Designing a nanobody against a putative 3-methyladenine DNA glycosylase

How does a binder grip a surface that is both charged and greasy? This site on a putative 3-methyladenine DNA glycosylase from Myxococcia sets arginine- and lysine-rich loops beside aromatic rings and exposed backbone. Charges and polar groups need partners to repay the water they shed, while rings need neighbours that fit. All structures and effects described here are computed, not measured.

Target: MQPSILQQDFYAQPALVVARELLGAVLVSRLDCGEVMRARIVQTEAYHQHDRACHAFGGRKTKRNAVLFEAGGVAYVYFVYGMHWMFNVVTGDCGTAEAVLIRAVVPVDGATTIARNRGFTSANPAPAVPERWLDGPAKLAQGLGLSGRHNGLVLDGSAAVWLQVGAPVADDRVRTGPRIGVDYAGADALLPWRFWLA

Starting nanobody: QVQLVESGGGLVQAGGSLRLSCAASGFDDDDYDVAWYRQAPGKEREWVAAIDDYKDSTKYADSVKGRFTISRDNAKNTVYLQMNSLKPEDTAVYYCYVNDDDDYWGQGTQVTVSA

Predicted structure:
Amino acid sequence: MQPSILQQDFYAQPALVVARELLGAVLVSRLDCGEVMRARIVQTEAYHQHDRACHAFGGRKTKRNAVLFEAGGVAYVYFVYGMHWMFNVVTGDCGTAEAVLIRAVVPVDGATTIARNRGFTSANPAPAVPERWLDGPAKLAQGLGLSGRHNGLVLDGSAAVWLQVGAPVADDRVRTGPRIGVDYAGADALLPWRFWLA
Amino acid sequence: QVQLVESGGGLVQAGGSLRLSCAASGFDDDDYDVAWYRQAPGKEREWVAAIDDYKDSTKYADSVKGRFTISRDNAKNTVYLQMNSLKPEDTAVYYCYVNDDDDYWGQGTQVTVSA
């Protein structure tokens, strides 16, 4: 029996709903060589075009953020500070920019490949606890081999990245709070739009 | 066609200052982060500083924090790297860099800091 792959009707929901519901889901990445990595999502953040933290605040559409305006169910992957990839899932209806940033995941399959992608060496050894290997958005993109070539890919299982249904997560395990690194957004920086498993 | 042109490098004594410029053209009206990298002889290219296009948030490598300041003049499509309190270890070729569907590097500008 194949695990259920999350389809467009799931991603058509609002970013806040998707951000909560993605906790416990499994992010899957397949390299060109055929190696597959699976990781369970444990932290997300929601973004919306009415929110000053969003790249598309005020409906501003640019070449960089154009993917955000597609119908939900595509990856939005962008490069920040000339250094790191950020992996997002576009949500909502076509023409409305909203998305969920995947902030942290825990390895499920492909640990050897993940460790290689993270560049662990004797001089920079892997943390003993694999839960720390992918506990940030830049770390998880690096570890799962996610980059700009994934931008705009459909998350229905037809491409190199997709999300699978995970074990249900009880509401009492879910924590909420402000998003990380959005101080420039003024009062919107206080929105409780970050979700994580306790 | 996309172009990144660095200028402002040169020879300076330790403790001195230089201001590098990166003029960007051929990028459509779009959000793009600009980063400075540097490469000393025999070493790998290393990230130095970056400024994002949204709200001009800045980040710096630990080795330059407090001494270097990155800024942007949107009217001129130019990013600046103000380098103060220069040290001999800052000697390198400095490159500006943009990723916009592809990697774009300037040709580099030499900075030499003499003891």

Numbering is sequential along each chain, with no antibody scheme. Each candidate carries mutations in the binder and is compared with the parent, the best design so far.

1. Problem: Does A50F strengthen, weaken or preserve binding? Solution: It greatly weakens it, by this estimate. A50 in CDR2 rests against target Y81, and the candidate has no reliable docked position. A phenyl ring probably needs more room than the methyl group leaves.

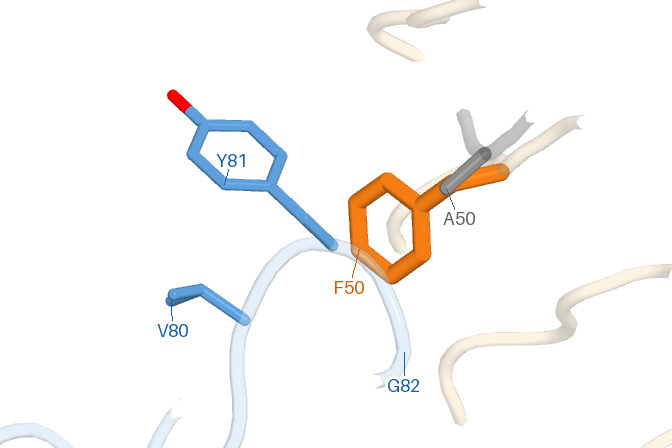
A50F beside target V80, Y81 and G82, with the old side chain gray, the new one orange and target residues blue. In every panel, a dashed line is a polar contact in that particular model; the text follows the consensus of the predictions, so the two can differ.

2. Problem: With Y97H, does the binder hold on any differently? Solution: Yes, its predicted hold is far poorer. Y97 in CDR3 lies against target F79 and G82; with histidine, the complex cannot be placed with confidence. The smaller, more polar ring may cover this patch poorly.

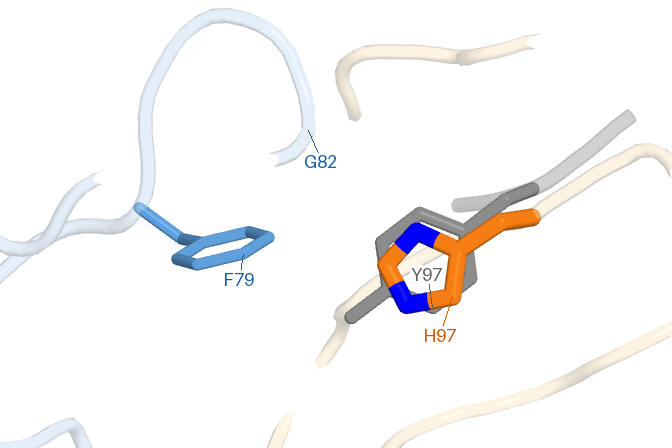
Y97H with target F79 and G82.

3. Problem: Which way does affinity move with A50K? Solution: Sharply downward, in the prediction. Again the alanine touching target Y81 is replaced, and no dependable complex emerges. Lysine and phenylalanine differ chemically but both outsize alanine, which suggests a shortage of space.

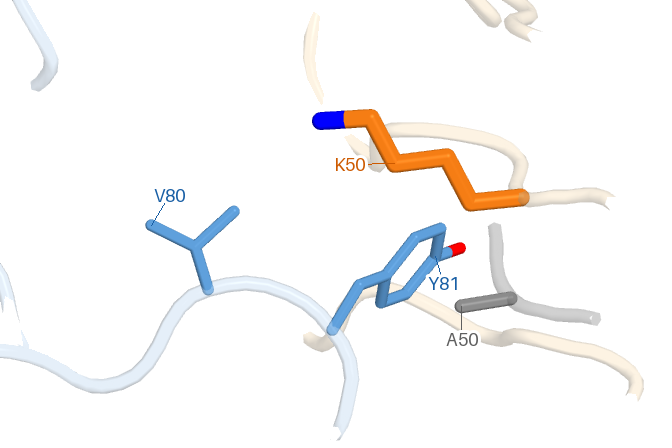
A50K with target V80 and Y81.

4. Problem: What should we expect of D28E+N99K? Solution: Likely improved binding, and this candidate becomes the parent. Position 28 in CDR1 has no persistent target contact before or after, while K99 in CDR3 meets target F79 and W85 as asparagine did. Lysine's long chain and charge can suit aromatic faces, but neither mutation can be credited alone.

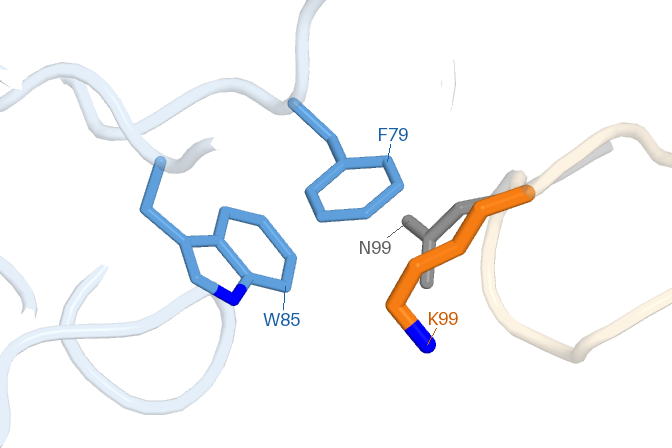
N99K with target F79 and W85.

5. Problem: Does K99I improve complementarity? Solution: No, modelled binding worsens greatly. The lysine lay against target F79 and W85, whereas isoleucine yields no trustworthy pose. Both asparagine and lysine are accommodated, so this spot may need a polar tip or dislike branching next to the backbone.

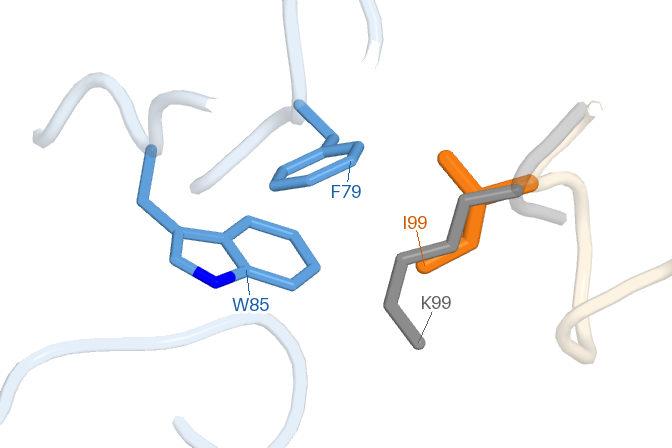
K99I with target F79 and W85.

6. Problem: What is our best estimate for D29Y? Solution: Weaker predicted binding. D29 in CDR1 only grazes target T62 and K63, and tyrosine finds no lasting contact. Binder D53 gains a salt bridge to target R64, but binder D100 stops nestling against target K63. Removing negative charge near this basic loop may be the cost.

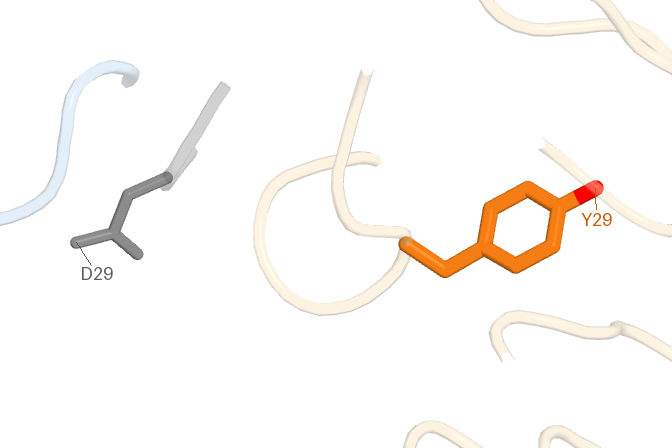
D29Y, with the old binder laid onto the new pose and no target residue near enough to draw.

7. Problem: Does D29N+D100F change the binder's grip? Solution: Yes, it is predicted to loosen. N29 loses the aspartate's faint contacts, and F100 in CDR3 still touches target K63 but cannot keep the salt bridge. Two acids disappear beside a positive loop, a plausible cause, though their shares cannot be separated.

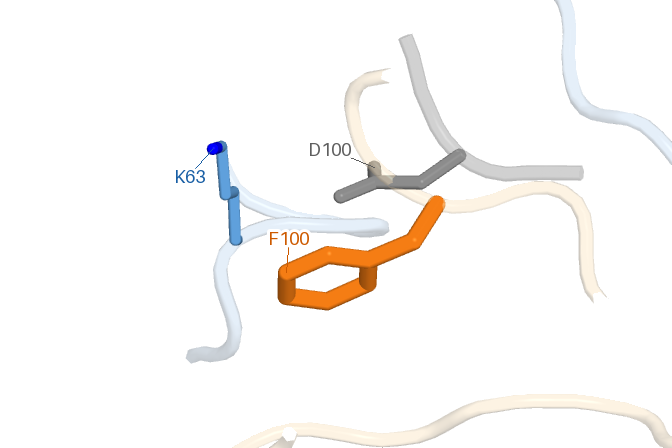
D100F with target K63.

8. Problem: Where does K55L take the affinity? Solution: Upward, by computation, giving a new parent. Both side chains at this CDR2 position meet target Y184, but leucine offers a nonpolar surface with no charge to bury, which may suit the ring better. Binder D31 also gains hydrogen bonds to the backbone of target K63 and R64, and the backbone of binder D53 gains one to target R60, although binder D100 lies less closely against target K63.

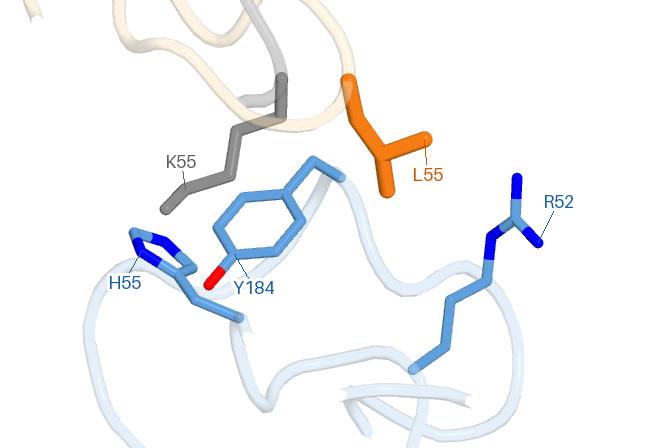
K55L with target R52, H55 and Y184.

9. Problem: How should A35P compare with the parent? Solution: Binding is likely much impaired. A35 in CDR1 just brushes target Y81 and G82. Proline presses on both, but binder D33 loses its packing against target Y81, and bonds to the basic loop reshuffle. Proline lacks a backbone NH and may distort the binder's strand, so closer contact need not help.

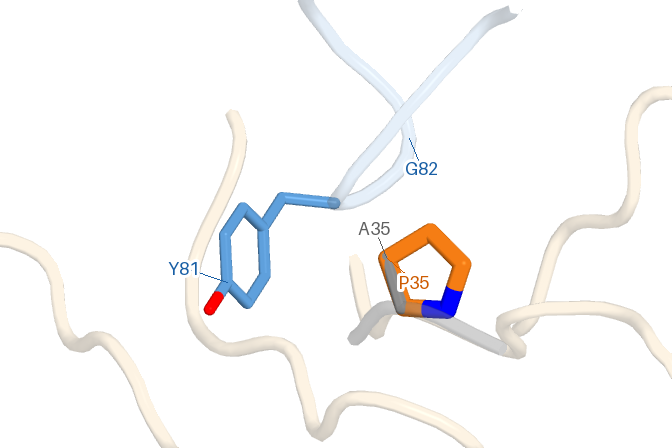
A35P with target Y81 and G82.

10. Problem: Does A50F+Y54R make a better fit? Solution: No, predicted binding is far worse. F50 does contact target Y81, but binder D33 loses its hydrogen bond to that residue's backbone. Y54 in CDR2 lay among target R52, C54, H55, R60 and Y184; arginine keeps only Y184, adding a hydrogen bond there. Since A50F alone hurt an earlier parent, we cannot isolate the arginine's effect.

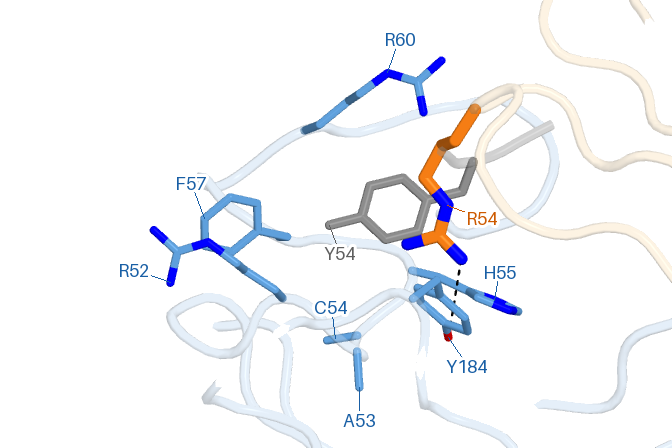
Y54R with target R52, C54, H55, R60 and Y184.

11. Problem: Does D31E+K59R strengthen, weaken or preserve binding? Solution: It roughly preserves it, by this estimate, and the parent stays. In CDR1, E31 trades hydrogen bonds to target T62, K63 and R64 for a salt bridge to target R60. In CDR2, R59 keeps lysine's contact with target Y81 and adds hydrogen bonds to it and to the backbone of target G181. Both charges are conserved, and gains may offset losses.

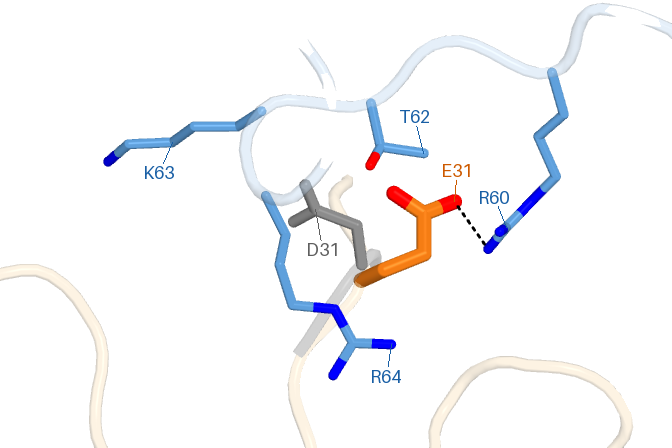
D31E with target R60, T62, K63 and R64.

12. Problem: Does the D52M variant hold on any differently? Solution: Yes, it is expected to hold better, and it becomes the parent. The CDR2 aspartate touched only target Y81, while methionine reaches target H55, Y81 and Y184. A flexible, nonpolar chain plausibly suits these rings better than a carboxylate, even though the backbone of binder D53 gives up its hydrogen bond to target R60.

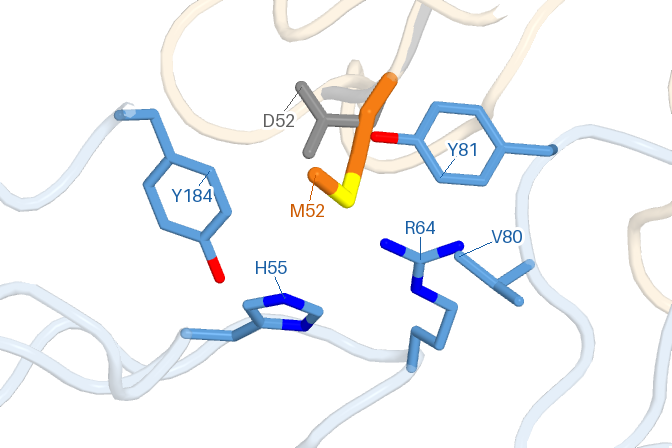
D52M with target H55, Y81 and Y184.

13. Problem: Which way does D101Q shift affinity? Solution: Essentially nowhere, in the prediction, so we keep the parent. This CDR3 position loses its salt bridge to target K63, and binder L55 slips off target Y184. Neighbouring binder D100 also pairs with that lysine, perhaps making the second acid dispensable.

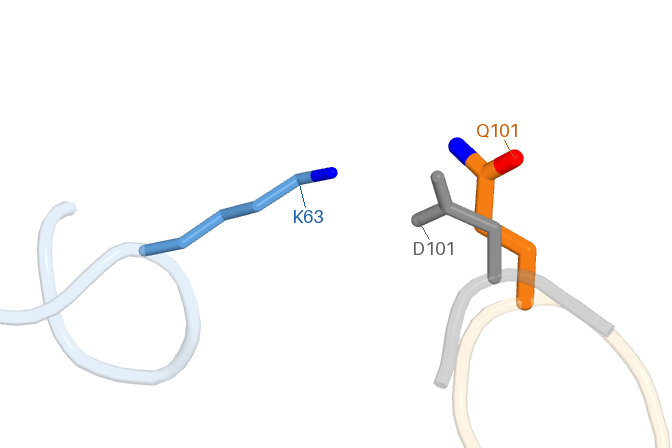
D101Q with target K63.

14. Problem: What outcome is expected for Y54D? Solution: Likely far poorer binding. The tyrosine touches target R52, C54, H55, F57, R60 and Y184, hydrogen-bonding to the backbone of the first two. Aspartate keeps none of this, and binder M52 also loses target Y184. Even near arginines, a short acid apparently cannot replace a ring that fills the space.

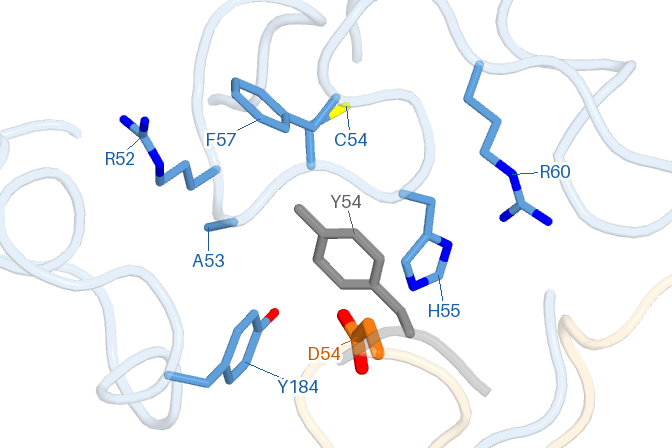
Y54D with target R52, C54, H55, F57, R60 and Y184.

15. Problem: Does S57P improve complementarity? Solution: Yes, computed binding improves, and the mutation is kept. Proline gives up serine's hydrogen bond to target Y81 but stays against target Y184, and it may stiffen CDR2 in a useful shape. Binder E28 and D29 now engage target K63, while binder D31 exchanges its hydrogen bonds to the target backbone for a salt bridge to target R60.

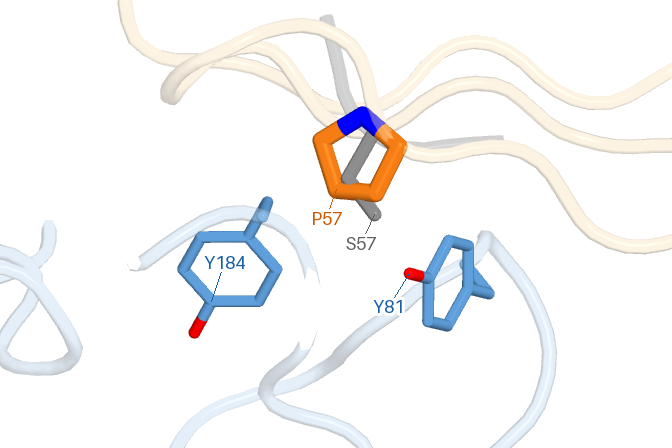
S57P with target Y81 and Y184.

The best design overall carries D28E+D52M+K55L+S57P+N99K. It is predicted to bind far better than the start, with a confidently modelled interface.

Final nanobody: QVQLVESGGGLVQAGGSLRLSCAASGFEDDDYDVAWYRQAPGKEREWVAAIMDYLDPTKYADSVKGRFTISRDNAKNTVYLQMNSLKPEDTAVYYCYVKDDDDYWGQGTQVTVSA

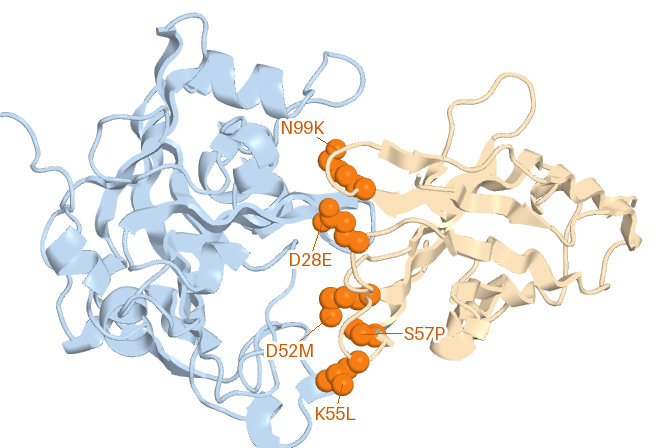
The final complex, target pale blue and binder pale orange, with side chains that differ from the start as orange spheres.

What, then, does this target want? Around target H55, Y81 and Y184, the predictions favor a largely nonpolar CDR2: methionine at 52, tyrosine at 54, leucine at 55 and proline at 57. Near target Y81 and G82, they favor small alanines at binder positions 35 and 50, while binder D33, Y37 and W47, never varied, hydrogen-bond to the backbone. Target F79 and W85 are best served by binder Y97 and a polar-tipped residue such as K99.

Facing target R60, K63 and R64, the predictions favor acids, as at binder positions 28, 29, 31, 33, 53 and 100, though D101 appears expendable. They argue against bulk at 50, proline at 35, aspartate at 54, histidine at 97, isoleucine at 99 and loss of the acid at 29.